Minibinder design against Tepidicaulis acyl-homoserine-lactone synthase

A leucine in a loop near the N-terminus was the most distinctive residue of this site on acyl-homoserine-lactone synthase from Tepidicaulis. Side chains from several parts of the starting 69-residue minibinder converged on it. All structures here were computed, and every statement about binding is a prediction from a modelled interface, not a measurement.

Target sequence: MLDYVTRGLHLIPGSPLDEYHQLRYKLYIEQEGWDVPHIDGREYDQFDTPKASYLLCRNDETGRVIGGVRILRTTDPYMLKDIWPDMLDIPAPEAEDIWEGSRFHADPGLAPEDRRKALQELSAGLYELTYRFGVNKLFFVMPPRLAKSWFDSGLPFEMLGSEKHFNTGPAVAGWLLCTLEARELAHAFYGRTPEIHGLEEALEAAA

Starting binder sequence: MDPFDQFSKEQLREIGELIKEYLGIDDEEVDDINKTYKTFLKYQDKMEKLPGQVYLEMEMKMLKIVNKK

A model of the two together, with the target as the first chain:
Amino acid sequence: MLDYVTRGLHLIPGSPLDEYHQLRYKLYIEQEGWDVPHIDGREYDQFDTPKASYLLCRNDETGRVIGGVRILRTTDPYMLKDIWPDMLDIPAPEAEDIWEGSRFHADPGLAPEDRRKALQELSAGLYELTYRFGVNKLFFVMPPRLAKSWFDSGLPFEMLGSEKHFNTGPAVAGWLLCTLEARELAHAFYGRTPEIHGLEEALEAAA
Amino acid sequence: MDPFDQFSKEQLREIGELIKEYLGIDDEEVDDINKTYKTFLKYQDKMEKLPGQVYLEMEMKMLKIVNKK
């Protein structure tokens, strides 16, 4: 099941958003050894403010967060513009219909099948979310293997610069084209249209 | 249920002092945070205007307070 969290309160221990920050620590600090801010088993950065929103995947049986993605508006501060503008062959976009995704992952402790399903649910949810908000492009910095996987599956993705090598591995900047066809493919890969809790409330607040 | 019900009065007092410090407010009307989450939300829009690095610094101090038990 998916939750869309807007203006989330990060300081509530045991909340779904707190569980997401603990998963970020498990992956990026414990497993990958990234040199980024963290405290008490949670990973945070300067973009985890009330301006951020989050799509969280929860296990249907336990209710625990097993994956998620952070969403930033390109009209606000965002990672690619503020940290890595050199990855782009174009000026960093600032547009109401372009969002940035970051910290997209599933729990590295899941069995491979369960991890794949969580990532498919999150992907289907992202295309549903962008459709509902009228977002045309979703920016990511991602490993080249993930970009190739999107391309090979028929999901439209455009590279916006050359591959760059970080201490954490290679990455490329690009955007997902949020077309109706892409949305249909992502729903088919997951097996259904995802249900997103909190979406209608967020749409009403934005109106 | 109010998410702030899990915090002690001392934790809520310390959070309130951080909010006053980072927002530069000397407002005696900074409500006792042990009352409601709604009181905290009055300041969230102002905290949102802080630069992201300053917000991160403030939030890490708050997280230390709420993880103290």

The site comprised two stretches of target loop. One ran from Arg7 to Pro13 and included that leucine, Leu11. The other, between Pro37 and Lys51, mixed nonpolar and charged residues. The binder met them with its N-terminal loop and helices 2 and 3. Each candidate carried mutations in the binder and was compared with the working design, the best sequence up to that point.

1. Asparagine in place of Tyr37, glutamate in place of Asp45 and arginine in place of Tyr55 gave a candidate expected to be a much weaker binder. On helix 2, Tyr37 had rested against target Leu9 and Asp45 had formed a salt bridge with target Arg7. On helix 3, Tyr55 had covered target Thr49 and Pro50. The new complex could not be modelled reliably, so its contacts were unknown. Trading aromatic rings for polar groups probably removed useful nonpolar surface, but no single mutation could be blamed. The starting sequence remained the working design.

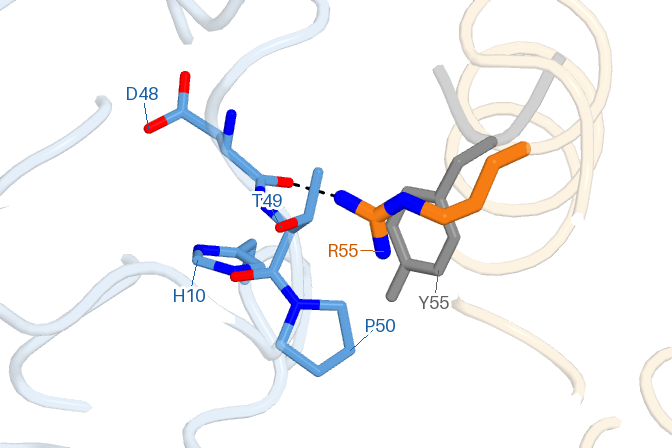
Arginine in place of binder Tyr55, with the old side chain in gray, the new one in orange and target His10, Asp48, Thr49 and Pro50 in blue. Dashes in these pictures mark polar contacts in a single prediction; the text goes by what most predictions agree on, which may be fewer bonds.

2. With phenylalanine in place of Lys35 and alanine in place of Glu48, predicted affinity increased. Position 35, in a binder loop, made no consistent contact with the target in either form. Glu48, on helix 2, had formed a salt bridge with target Arg7 and touched target Pro50 and Lys51, whereas alanine kept only Pro50. The salt bridge was evidently dispensable in this pairing, perhaps because an exposed ion pair barely repays the cost of shedding water. Alanine also favors a helix, though the credit could not be divided between the mutations. Both entered the working design.

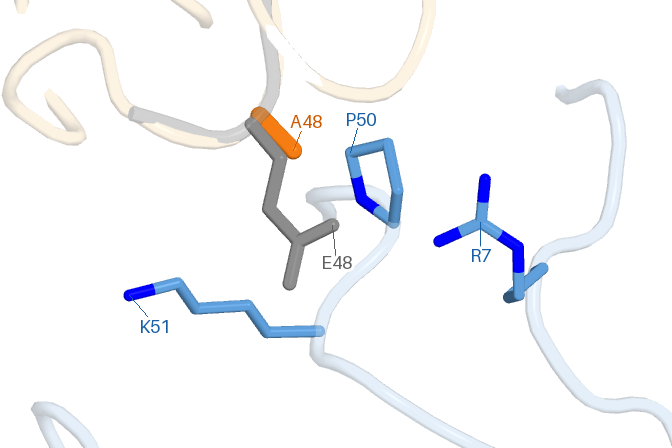
Alanine in place of binder Glu48, shown with target Arg7, Pro50 and Lys51.

3. Tyrosine in place of Phe40 made the modelled interaction stronger. Both rings lay against target Leu9 and Leu11 from helix 2, and elsewhere binder Glu59 lost contact with target His10. Tyrosine preserved the flat face that suits these leucines and added a hydroxyl, but no new hydrogen bond to the target appeared, so the contacts left the gain unexplained. Tyr40 was carried forward.

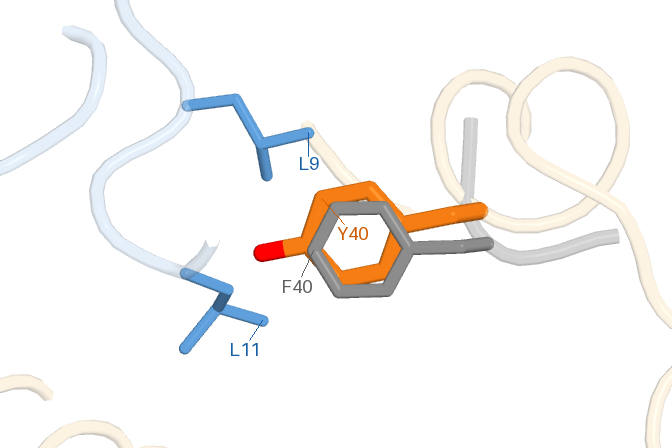
Tyrosine in place of binder Phe40, shown with target Leu9 and Leu11.

4. Leucine in place of Phe7, lysine in place of Tyr40 and phenylalanine in place of Leu63 were together predicted to be very harmful. Phe7, in the N-terminal loop, had touched target Ile12 and Pro13. Tyr40 had covered target Leu9 and Leu11, and Leu63 on helix 3 had bridged target Leu11 and Tyr44. No dependable arrangement emerged for this complex. A charge beside the leucines was one plausible cause, and altered shapes at the other two positions were another. The working design was unchanged.

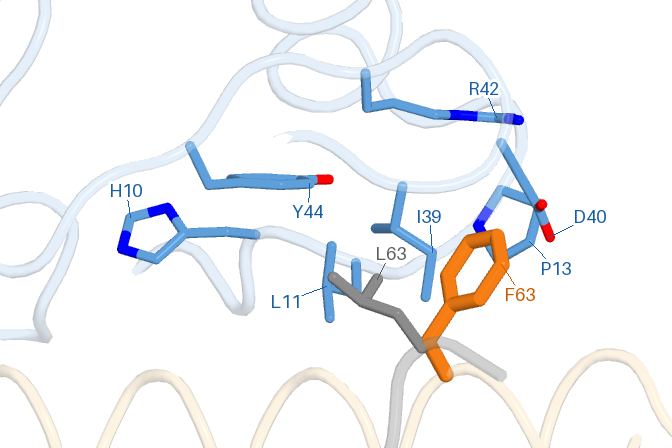
Phenylalanine in place of binder Leu63, shown with target residues including Leu11, Ile39 and Tyr44.

5. Predicted affinity decreased with serine in place of Met60, serine in place of Leu63 and methionine in place of Asn67. All three sat on helix 3. Met60 had spanned target Pro37, His38 and Ile39, and Leu63 had met target Leu11 and Tyr44, but the serines only grazed the area around target Ile39 and Tyr44. Met67 made firmer contact with target Pro13 and Arg42 than asparagine had. Binder Gln44 also gained contact with target Arg7, while binder Phe4 lost target Leu9. The short, polar serines probably left too much nonpolar surface uncovered for the gains to compensate. None of the mutations was kept.

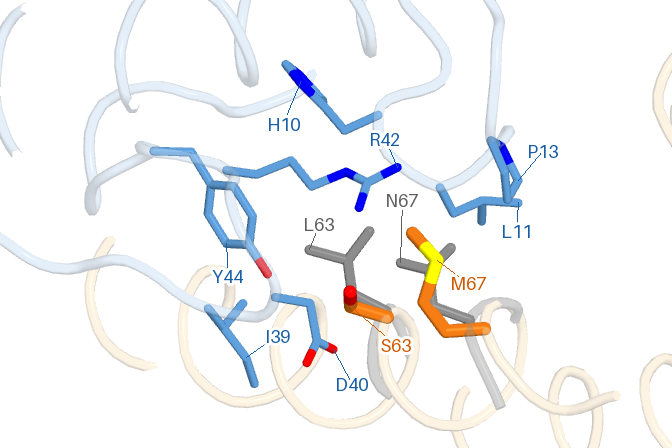
Serine in place of binder Leu63 and methionine in place of Asn67, shown with target residues including Leu11, Pro13, Ile39, Arg42 and Tyr44.

6. Methionine in place of Gln53, glycine in place of Leu56 and serine in place of Met60 were expected to reduce affinity sharply. Along helix 3, Gln53 had touched target Gln46, Leu56 had nestled among target Pro37, Tyr44, Asp45 and Gln46, and Met60 had covered target Pro37 through Ile39. The candidate's placement was too uncertain to read contacts from. Glycine and serine presumably stripped away much of the surface facing this loop, and glycine may also have loosened the helix. The candidate was set aside.

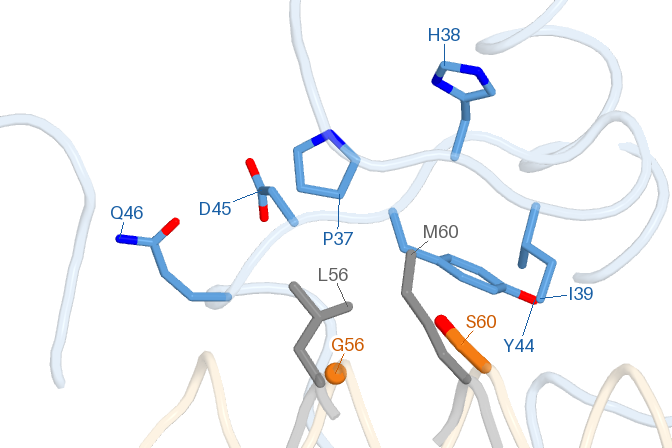
Glycine in place of binder Leu56 and serine in place of Met60, shown with target Pro37, His38, Ile39, Tyr44, Asp45 and Gln46.

7. Tyrosine in place of Ala48 made the modelled interaction much weaker. The ring kept alanine's contact with target Pro50 and added target Lys51, so the contacts alone did not account for the loss. As the only mutation, it suggested that this spot on helix 2 accommodated bulk poorly, in keeping with the earlier result for glutamate and alanine. Ala48 stayed.

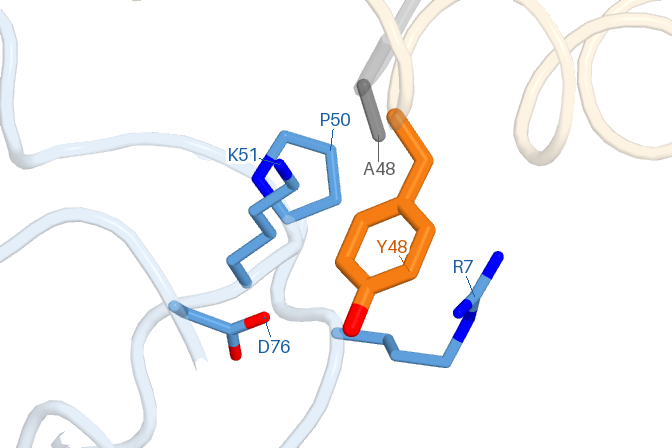
Tyrosine in place of binder Ala48, shown with target Arg7, Pro50, Lys51 and Asp76.

8. Tyrosine in place of Gln44, isoleucine in place of Glu59 and leucine in place of Asn67 were expected to enhance affinity. On helix 2, Gln44 had hydrogen-bonded to target Arg7 and touched target Pro50. The new tyrosine hydrogen-bonded to the backbone of target Arg7 and Gly8 while lying against target Arg7, Leu9 and Pro50. On helix 3, Ile59 settled against target His10 and Leu11, and Leu67 against target Pro13, Asp40 and Arg42, where their polar predecessors had made only glancing contact. Binder Phe4 shifted from target Leu9 to Leu11. Closer nonpolar packing and hydrogen bonds to exposed loop backbone could both have helped, though no mutation was tested alone. All three joined the working design.

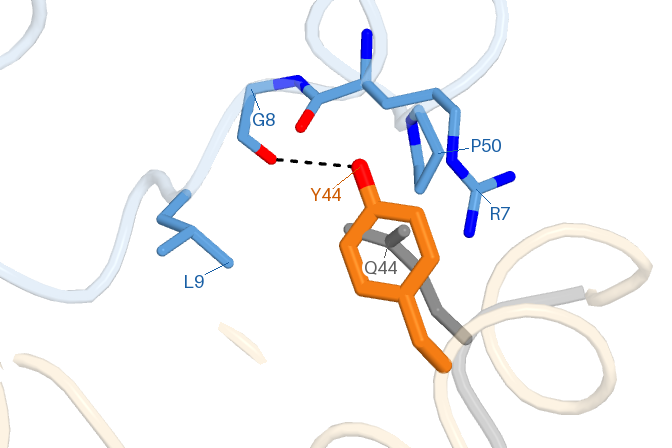
Tyrosine in place of binder Gln44, shown with target Arg7, Gly8, Leu9 and Pro50.

9. With arginine in place of Met62, predicted affinity fell steeply. Arginine still reached target Leu11 from helix 3, as methionine had, but binder Phe4 and Tyr40 both lost that leucine. Binder Ile59 gained contact with target Tyr44. A charged group needing water or hydrogen-bond partners probably disrupted the nonpolar cluster around target Leu11. Met62 was retained.

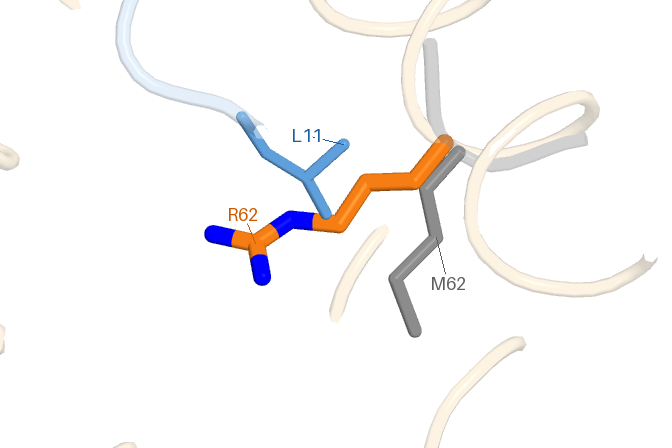
Arginine in place of binder Met62, shown with target Leu11.

10. A candidate with tyrosine in place of Ile15, phenylalanine in place of Tyr55 and methionine in place of Leu63 was expected to be a far weaker binder. Tyr15, on helix 1, pressed against target Leu11, which isoleucine had only brushed. Phe55 kept target Asp48, Thr49 and Pro50 and added His10. Met63 kept target Leu11 and Ile39 but exchanged target Tyr44 for Arg42. Despite new contacts by binder Pro3 and Ile59, binder Phe4 and Tyr40 lost target Leu11, and binder Tyr44 lost its hydrogen bond to the backbone of target Arg7. Crowding around the leucine may have displaced established partners, though the mutations were not separated. The working design stood.

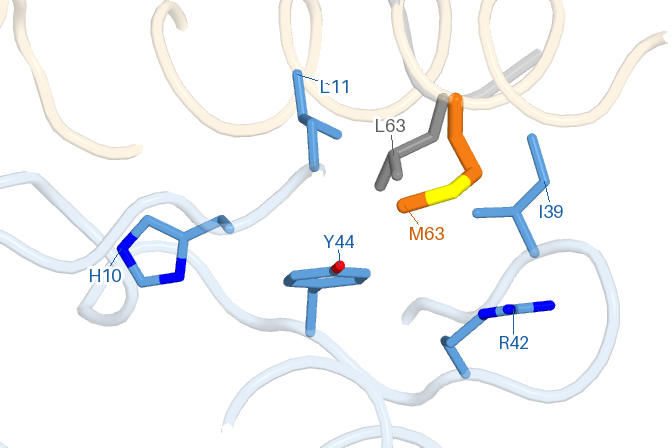
Methionine in place of binder Leu63, shown with target His10, Leu11, Ile39, Arg42 and Tyr44.

11. Threonine in place of Gln53 was predicted to be harmless, leaving affinity about the same. Both polar side chains touched target Gln46 from helix 3, which suggested that this contact did not need glutamine's length. With no clear gain, the working design kept Gln53.

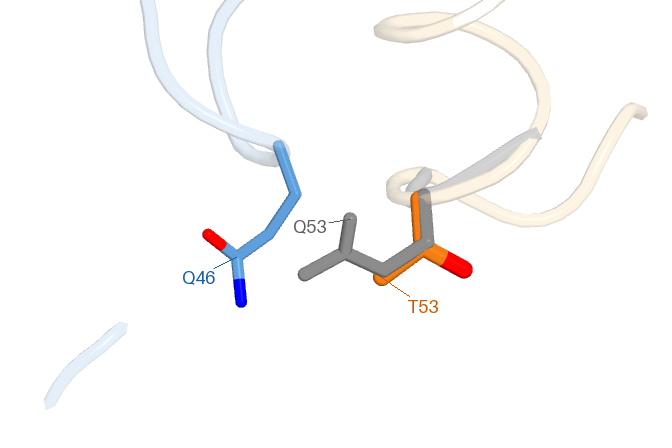
Threonine in place of binder Gln53, shown with target Gln46.

12. The modelled interaction became much weaker with tryptophan in place of Asp45 and alanine in place of Leu56. Tryptophan leaned against target Arg7 but could not reproduce aspartate's salt bridge. Alanine lost target Pro37 and Tyr44 and only skimmed target Asp45 and Gln46. Further along helix 3, Ile59 lost target His10 and Leu11, and Met60 lost target Pro37. Leu56 may therefore have helped seat the helix, consistent with the glycine candidate, although the missing salt bridge could also have contributed. Neither mutation was adopted.

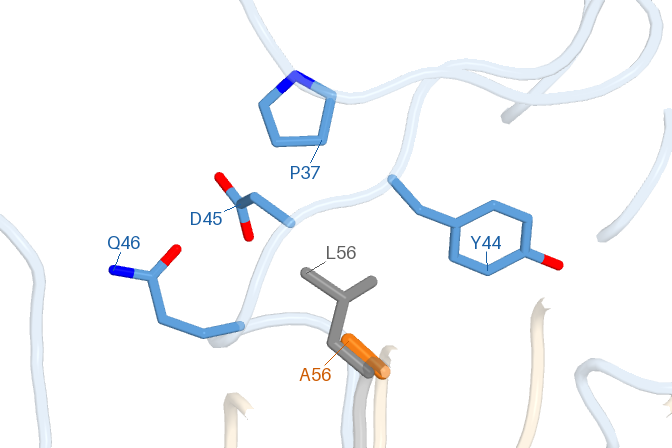
Alanine in place of binder Leu56, shown with target Pro37, Tyr44, Asp45 and Gln46.

13. Arginine in place of Ala48 and glutamate in place of Gln53 were expected to reduce affinity. Arginine kept target Pro50, hydrogen-bonded to its backbone and reached target Lys51, while Glu53 still touched target Gln46. However, binder Tyr44 lost both target Leu9 and its hydrogen bond to the backbone of target Arg7. A long side chain at position 48 may have disturbed this neighbor a helical turn away, though a cost from the new charge at 53 could not be excluded. The working design did not change.

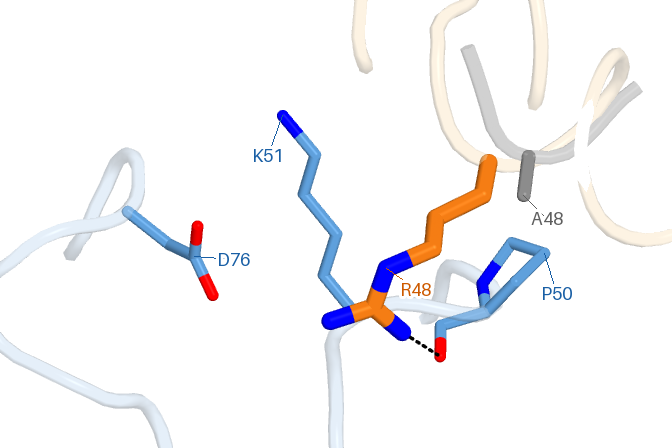
Arginine in place of binder Ala48, shown with target Pro50, Lys51 and Asp76.

14. Predicted affinity dropped greatly with lysine in place of Tyr40, proline in place of Ala48 and phenylalanine in place of Tyr55. Lysine gave up the ring's contact with target Leu11 and found no lasting partner. Proline touched target Lys51 instead of Pro50, while Phe55 kept the same partners as tyrosine. Binder Asp45 lost its salt bridge with target Arg7, and binder Val66 lost target Leu11. Proline, which lacks a backbone amide hydrogen, may have distorted helix 2, and lysine was probably a poor match for the leucine. The mutations were dropped.

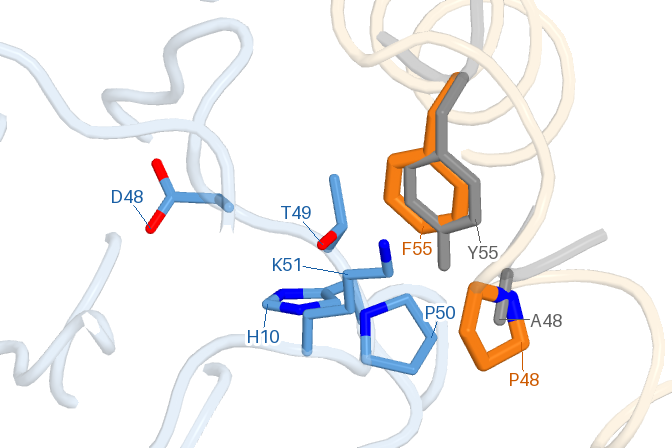
Phenylalanine in place of binder Tyr55 and proline in place of Ala48, shown with target His10, Asp48, Thr49, Pro50 and Lys51.

15. Methionine in place of Tyr40 and alanine in place of Met60 were predicted to be strongly harmful. Met40 touched target Leu9 instead of Leu11, and Ala60 kept target Ile39 but no longer reached target Pro37 or His38. Binder Val66 lost target Leu11, while binder Phe4 gained target Leu9 and binder Tyr44 gained contact with target Gly8. Both new residues were nonpolar, so shape and reach seemed to matter as well as hydrophobicity, though their shares of the loss were unresolved. The working design was retained.

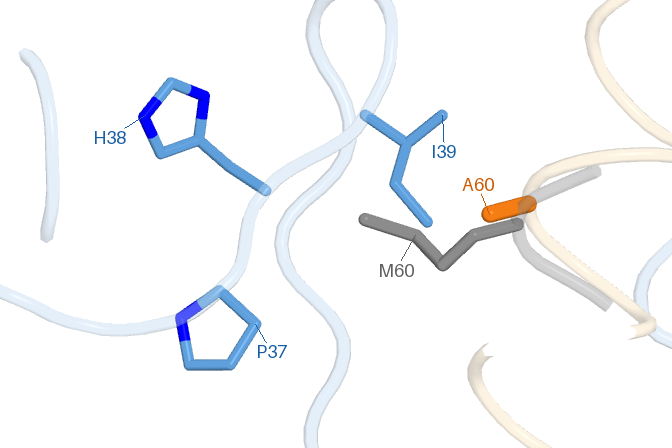
Alanine in place of binder Met60, shown with target Pro37, His38 and Ile39.

Candidate 8 was the best design overall. It had a confidently modelled interface and was expected to be a much stronger binder than the start, from which it differed by Phe35, Tyr40, Tyr44, Ala48, Ile59 and Leu67.

Final binder sequence: MDPFDQFSKEQLREIGELIKEYLGIDDEEVDDINFTYKTYLKYYDKMAKLPGQVYLEMIMKMLKIVLKK

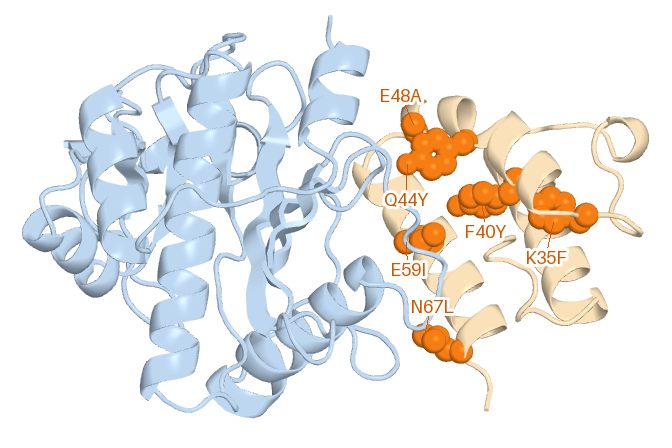
The final complex, with the target in pale blue, the binder in pale orange and the side chains that differ from the start as orange spheres.

The predictions favored a close-fitting, uncharged shell around target Leu11, formed by binder Phe4, Phe7, Tyr40, Ile59, Met62, Leu63 and Val66. Tyrosine was preferred to phenylalanine at binder position 40, and methionine to arginine at 62, each shown by a single mutation. For target Pro37, Ile39 and Tyr44, the favored designs supplied substantial nonpolar side chains at binder positions 56, 60 and 63, with Leu67 extending the interface to target Pro13 and Arg42.

Around target Arg7 and Pro50, the predictions favored binder Tyr44 for packing and backbone hydrogen bonds, Asp45 for a salt bridge and a small alanine at 48. Binder Tyr37 and Tyr55 supplied rings against target Leu9 and Pro50, respectively. Apart from Ala48, these preferences rested on grouped mutations and were less certain. Binder position 53 accepted glutamine or threonine.

The models disfavored a charge beside target Leu11, bulk at binder position 48, and combinations that shortened Leu56, Met60 or Leu63 or put proline into helix 2. Added contacts were no guarantee of higher predicted affinity, especially when established partners of target Leu11 or Arg7 were displaced.